The target was an RNase NYN domain-containing protein from Abyssibacter.

Target sequence: MATGPAPVLLVDALNVAYWCGAPPTLRLPLGLAIGLLGQGSCVGLIFDASAGYQLPASEHTVFTQLLQSPTLALQVPSGHSADRELLTQAKAMKAAVISRDRFRQHRRKFRSIVGSPTRSLSGGVMGDQIHVPQLGLSCPLPADIEQAWAAWRALGAKLEQQGALDSRGADPA

Starting nanobody (VHH) sequence, numbered sequentially rather than by an antibody scheme: QVQLVESGGGLVQAGGSLRLSCAASGSTFSRYTIGWYRQAPGKQRELVAAIYWIGLREYADSVKGRFTLSRDNAKNTVYLQMNSLKPEDTAVYYCNVRSDLDYWGQGTQVTVSS

Modelled complex:
């Protein structure tokens, strides 16, 4: 297969939620996912077991609803390392990861990802824009969690209409 | 902790069909990547098919077009529909949560007679 499938990107979601400092905000991983889906990427979000505790109370309803979506977000169980799960899934899917963590303690097992400029990606926020320079991505940071969630649902519905996501609880043929 | 139980194996004539089930005891099964592996006597265990939690599917070349994965999140169950079965599909089939902690079922025997 020489003409490349759509890129698969896995997001270290709680790490990205902290890209504007504490307290973290779900607006960041959601805004990033919206931007990545808009570029045609397959996107998965992986959350630490503690994410529900660390996110602001005002975002908890949206977080619960996001986790009920079967295709885009995974929260690791208590006692599981989100970093190890992220890297394990990325290796299996041949995906790139997005995080500010360099994952140095995982370098030996995940050599094809850790330190790779094409598979270990980073970014940040400048003004009201989320940036991932290695992807040429600049996308809006949603102003509040309600806008983030509404934009997420609208994009998901549009992509389902176009057949871009396997999302109706049915498997593709 | 997660327990996986395979079912649906049995004896079937070549050209026939079987549907394997992998049911999990646990609240988060629907969120994990599930793989089906098989092992024939004297051979290495091989990946047959995987369904990733983001909706991607992967199939071994030897089963493409004949086997189909599906997932029923309400029942915490993944299915492997096996059509046009051949004697070389005879094996013990295992389901697996493909995760850092790696959970396996006990296996179910599939025997395809000519």
């Amino acid at each position: 297969m020489a003409t490349g499938p759509a890129p698969v990107l896995l997001v270290d979601a709680l790490n990205v939620a902290y890209w504007c400092g504490a307290p973290p905000t779900l607006r960041l991983p959601l805004g990033l996912a919206i931007g990545l889906l808009g570029q045609g990427s397959c996107v998965g979000l992986i959350f630490d077991a503690s994410a529900g505790y660390q996110l602001p109370a005002s975002e908890h309803t949206v977080f619960t609803q996001l986790l009920q979506s079967p295709t885009l977000a995974l929260q690791v169980p208590s006692g599981h390392s989100a970093d190890r799960e992220l890297l394990t899934q990325a290796k299996a899917m041949k995906a790139a990861v997005i995080s500010r963590d360099r994952f140095r303690q995982h370098r030996r097992k995940f050599r094809s990802i850790v330190g790779s400029p094409t598979r270990s990606l980073s970014g940040g926020v400048m003004g009201d824009q989320i940036h991932v320079p290695q992807l040429g991505l600049s996308c809006p940071l949603p102003a509040d969690i309600e806008q983030a969630w509404a934009a997420w649902r609208a994009l998901g519905a549009k992509l389902e209409q176009q057949g871009a996501l396997d999302s109706r609880g049915a498997d593709p043929a | 902790q997660v327990q996986l139980v395979e079912s649906g194996g049995g004896l079937v004539q070549a050209g026939g069909s079987l549907r394997l089930s992998c049911a999990a005891s646990g609240s988060t099964f629907s969120r994990y990547t599930i793989g089906w592996y098989r092992q024939a006597p004297g051979k290495q265990r091989e990946l047959v098919a995987a369904i990733y939690w983001i909706g991607l599917r992967e199939y071994a070349d030897s089963v493409k077009g004949r086997f189909t994965l599906s997932r029923d999140n309400a029942k915490n169950t993944v299915y492997l529909q096996m059509n046009s079965l051949k004697p070389e599909d005879t094996a013990v089939y295992y389901c697996n949560v493909r995760s850092d902690l790696d959970y396996w079922g006990q296996g179910t025997q599939v025997t395809v007679s000519s």

All structures and binding effects described here were computed, not measured.

## Variant 1: Y52L

The first substitution, Y52L, replaced a tyrosine in the binder's CDR2 loop that lay against target A92 and M93 and hydrogen-bonded to the A92 backbone. Predicted binding strength was far lower than for the starting design, which remained the current lead. No reliable binding pose emerged. Leucine lacks both the ring and the hydroxyl of tyrosine, and either loss may have been responsible.

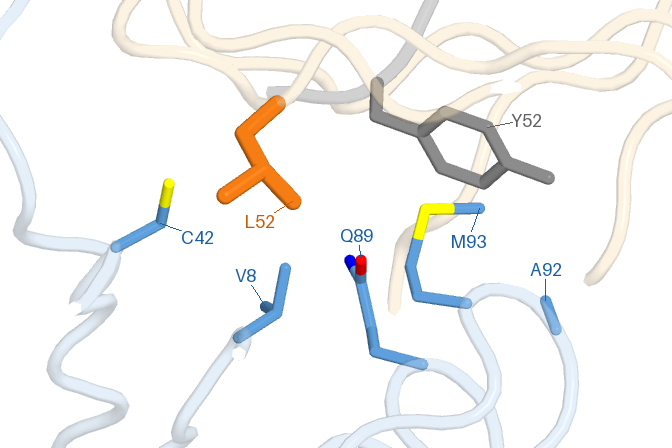
Y52L near target Q89, A92 and M93, with the old side chain in gray, the new one in orange and target residues in blue. Each close-up shows one of several predicted models, with close polar atoms joined by dashes; only those that persist from model to model count as bonds in the text.

## Variant 2: R31K

In CDR1, R31K exchanged an arginine that hydrogen-bonded to the backbone of target L67, Q68 and S69 and rested on Q68. The calculations pointed to a probable gain in affinity, and this variant became the current lead. The lysine bonded to the backbone of target S69 and A73. Since the positive charge was preserved, its more compact amino group may simply have fitted better among the backbone carbonyls.

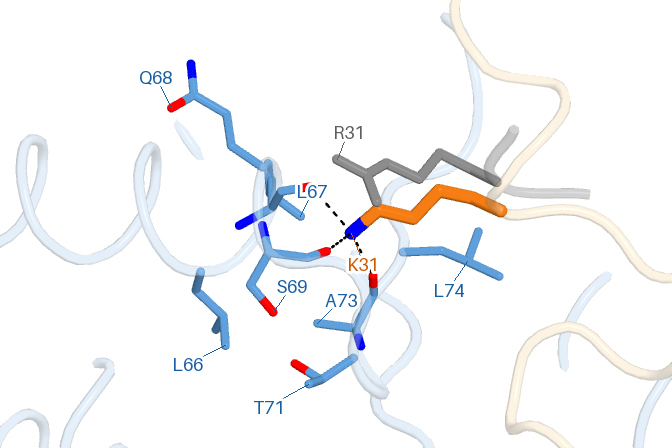
R31K beside target L67, Q68, S69 and A73.

## Variant 3: W53I and G55Y

W53I and G55Y were made together in CDR2. W53 had contacted target G44, I46, L72, A73, L74 and M93 and hydrogen-bonded to Q89, whereas G55 had no stable contact. Modelled affinity decreased sharply, and the pair was discarded. The binder could not be placed with confidence. Removing a broad ring from a largely hydrophobic patch was a plausible cause, although added bulk at position 55 could also have contributed.

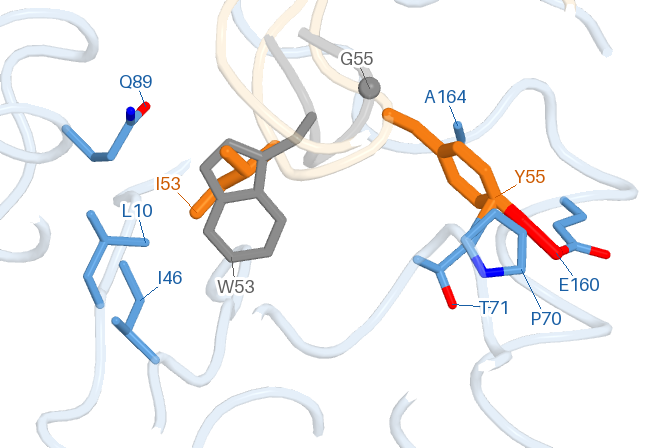
W53I and G55Y with target L10, I46, P70, T71 and Q89.

## Variant 4: I54V

I54V trimmed one carbon from a CDR2 side chain that touched target M93. This binder was expected to bind less avidly than the current lead, so isoleucine stayed. Valine still met M93 and also reached target C42, so the contacts alone did not explain the loss.

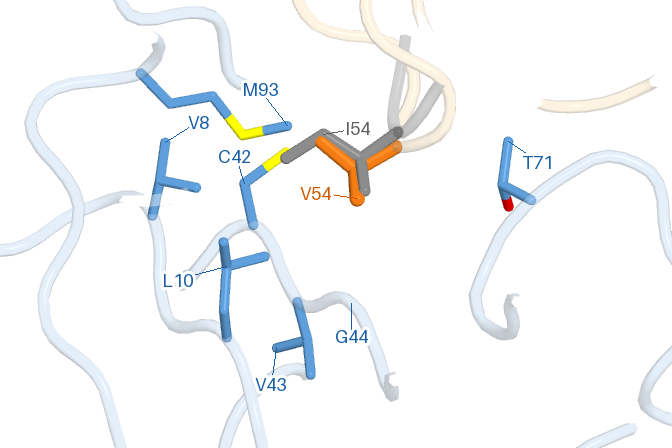
I54V near target V8, C42 and M93.

## Variant 5: I54S

I54S placed a small polar residue at the same position, where isoleucine had leaned on target M93. The predicted result was a large loss of binding, and serine was not adopted. No dependable pose was found. Together with the milder effect of valine, this suggested that the site favored hydrophobic bulk.

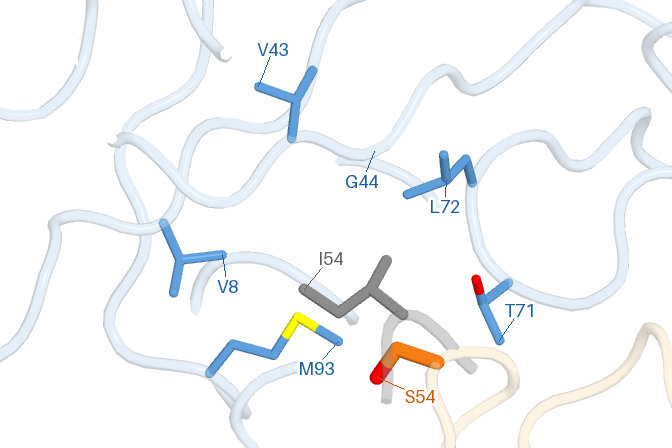
I54S near target V8, V43, G44 and M93.

## Variant 6: Y52L and D100N

This variant combined Y52L, at the contact with target A92 and M93, with D100N in CDR3. D100 had lain against target R84, forming a salt bridge, and its backbone had hydrogen-bonded to target E85. Computed binding strength fell far below that of the current lead, which was retained. The model gave no trustworthy pose. Asparagine cannot form the salt bridge, but Y52L alone had already been severely damaging, so the effect of D100N remained unknown.

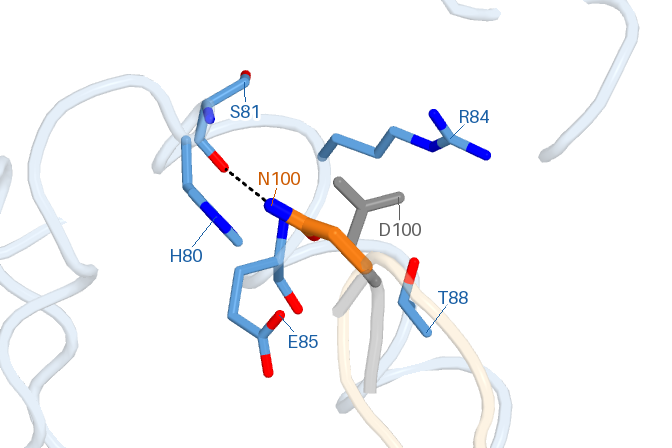
D100N beside target H80, R84 and E85.

## Variant 7: S99P

S99P replaced a CDR3 serine that only grazed target E85, T88 and Q89. The prediction was a probable loss in affinity, and serine was kept. Proline made no lasting contact, and the binder shifted. Its I54 and L56 reached target C42 and M93, respectively, but T33 and the R98 backbone lost their hydrogen bonds to target Q89, and D100 no longer packed against R84. The restricted backbone of proline may have reshaped the loop.

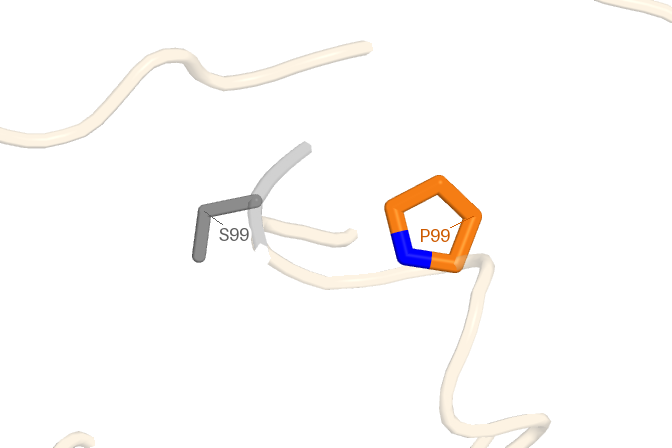
S99P, with the previous binder superimposed on the new pose.

## Variant 8: R98Y

R98Y altered a CDR3 residue that hydrogen-bonded to target Q89 through its backbone. Predicted affinity was roughly maintained, and the current lead did not change. In a shifted pose, tyrosine kept that bond and settled against target T88 and A92, while binder S99 gained a hydrogen bond to E85. The additional contacts thus brought no clear benefit, perhaps because this position contributed mainly through its main chain.

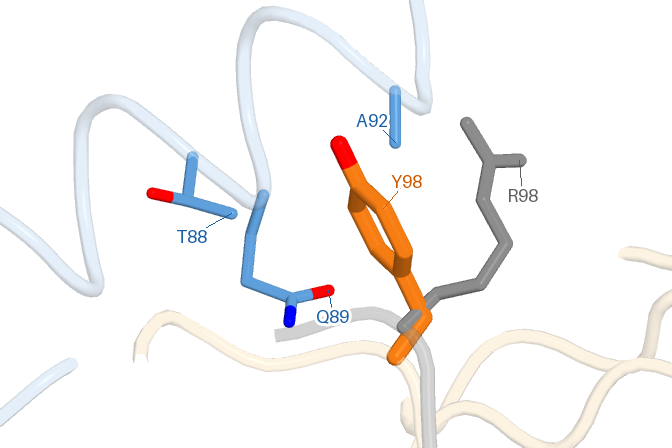
R98Y beside target T88, Q89 and A92.

## Variant 9: E58K

E58K reversed the charge of a CDR2 residue in marginal contact with target A92. The variant was expected to bind less avidly than the current lead and was set aside. Lysine hydrogen-bonded to the target M93 backbone, but the pose moved. Binder D100 gained a hydrogen bond to target H80 while approaching the like charge of E85, and R98 lost its backbone bond to Q89. These distant costs may have outweighed the new bonds.

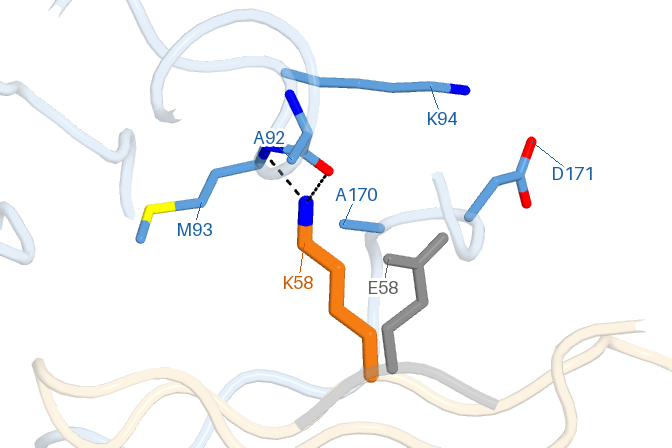
E58K near target A92, M93 and K94.

## Variant 10: R57D and E58A

R57D and E58A changed neighboring CDR2 residues. In the current lead, R57 merely brushed target D166 and R168, as E58 did A92. Adopting both was predicted to cause a large loss of binding, so neither was carried forward. No convincing complex formed in the model, which such light contacts did not readily explain. Repulsion between the new aspartate and target D166 was possible, but the two substitutions could not be separated.

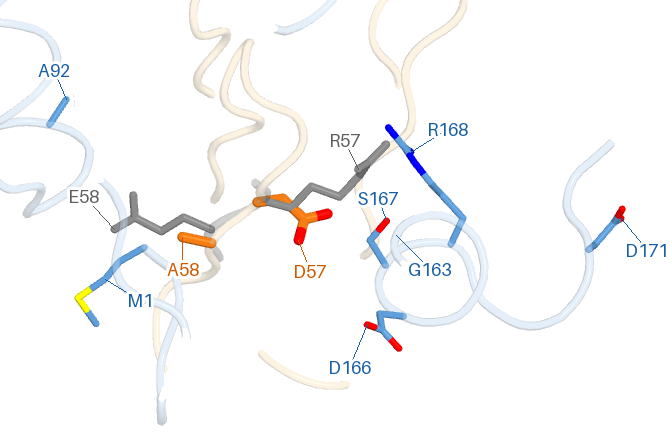
R57D and E58A with target A92, D166 and R168.

## Variant 11: L56H and D100I

L56H replaced a CDR2 leucine resting on target V8, while D100I replaced the aspartate that engaged target R84 and E85. Modelled binding strength was far lower than for the current lead, and both were dropped. The pose was left uncertain. Placing a polar ring at a hydrophobic contact and removing a salt bridge were each plausible causes, alone or together.

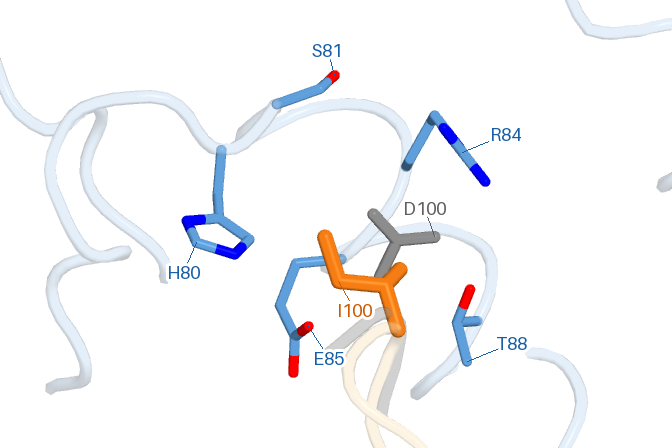
D100I beside target H80, R84 and E85.

## Variant 12: L101G

L101G removed the CDR3 side chain that lay against target H80. The calculations indicated a probable loss in affinity, leaving the current lead in place. Glycine held no persistent contact, and the binder repositioned. Its I54 gained contacts with target C42 and V43, but Y52 lost its packing against A92, and the bonds from T33 and R98 to Q89 disappeared. A side chain at position 101 probably helped anchor the loop, which glycine may also have loosened.

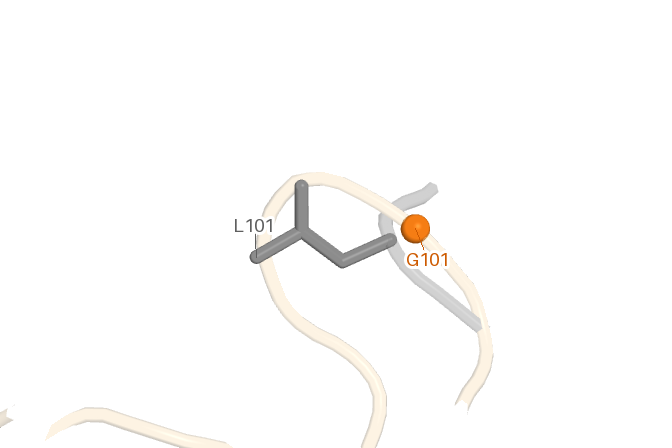
L101G, with the previous binder overlaid on the new pose.

## Variant 13: T33S and R98I

T33S in CDR1 and R98I in CDR3 changed residues that both hydrogen-bonded to target Q89, the latter through its backbone. Predicted affinity increased, and both substitutions joined R31K in the current lead. The bonds to Q89 survived, and the new contacts arose elsewhere: binder L56 met target C42, E58 formed a salt bridge with K94, and S99 hydrogen-bonded to E85. The smaller side chains may have let the loops settle more favorably, although neither substitution could be credited individually.

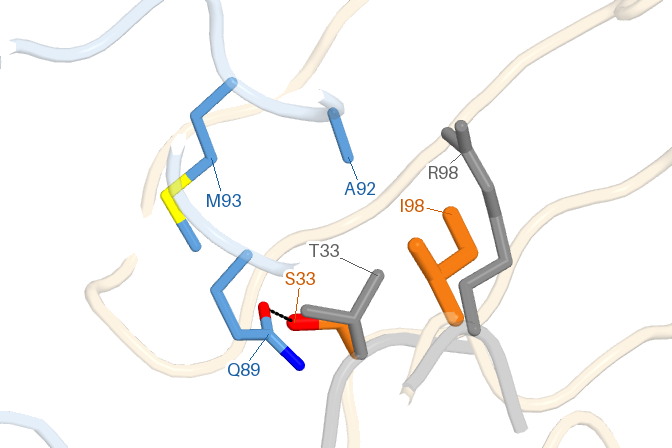
T33S and R98I near target Q89, A92 and M93.

## Variant 14: L101R

L101R introduced a long, positively charged side chain where leucine touched target H80. This binder was expected to bind more avidly than the current lead and replaced it. Arginine preserved the packing and added hydrogen bonds to H80 and the target G79 backbone. The pose shifted, and binder L56 lost contact with target V8 and C42. The aliphatic stem of arginine probably served as leucine had, while its polar tip reached new partners.

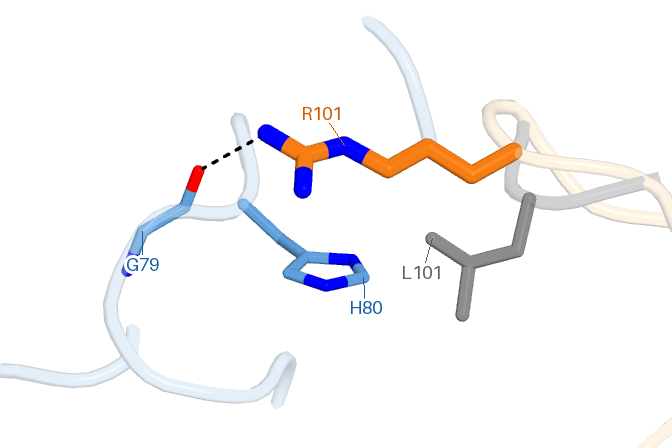
L101R beside target G79 and H80.

## Variant 15: W53L

W53L exchanged the CDR2 tryptophan that spanned target G44, I46, L72, A73, L74 and M93 and hydrogen-bonded to Q89. The computed result was a loss of binding, so tryptophan was retained. Leucine touched only Q89 and M93 and made no hydrogen bond. Hydrophobicity alone therefore seemed insufficient without the breadth of the indole ring or its NH donor.

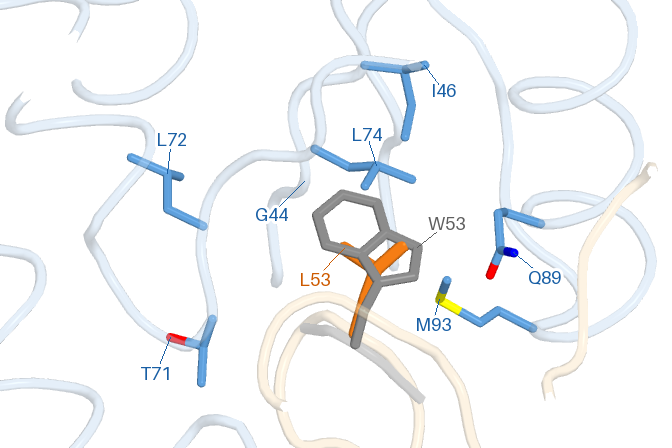
W53L among target G44, I46, L72, L74, Q89 and M93.

## The resulting design and the target's preferences

The best design overall was variant 14, which carried R31K, T33S, R98I and L101R. It was predicted to bind far better than the starting nanobody, and its interface was modelled with confidence.

Final sequence: QVQLVESGGGLVQAGGSLRLSCAASGSTFSKYSIGWYRQAPGKQRELVAAIYWIGLREYADSVKGRFTLSRDNAKNTVYLQMNSLKPEDTAVYYCNVISDRDYWGQGTQVTVSS

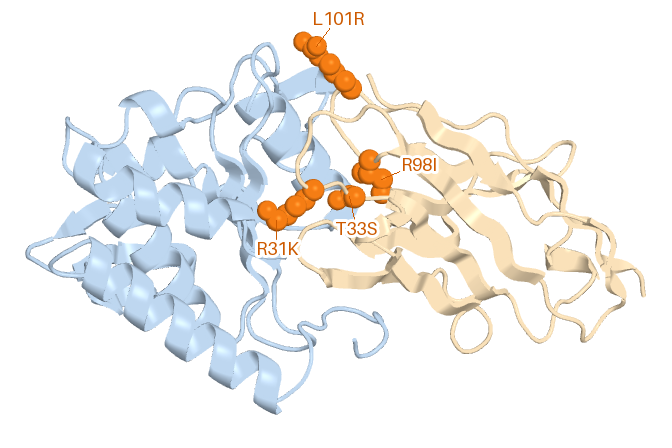
The whole final complex, with the target in pale blue, the binder in pale orange and the side chains that differ from the start as orange spheres.

The predictions favored an aromatic and hydrophobic core in CDR2: W53 across the target patch around I46 and L74, Y52 against A92 and M93, and I54 against M93. Smaller replacements weakened predicted binding at each position, even when they remained hydrophobic.

Around this core, the preferred contacts were mostly polar. Lysine at binder position 31 suited the target backbone at L67, S69 and A73, and arginine at 101 suited G79 and H80. Binder S33 and the backbone of position 98 held target Q89, with varied side chains tolerated at 98. Binder S99 bonded to E85, while the acidic E58 and D100 paired with target K94 and R84, although D100 was never changed alone.

The predictions argued against proline at 99, glycine at 101 and lysine at 58, each of which shifted the pose and cost hydrogen bonding to Q89. They also disfavored R57D with E58A, and L56H with D100I. Overall, they favored keeping the bulky CDR2 core and the bonds to Q89 intact while refining the polar contacts around them.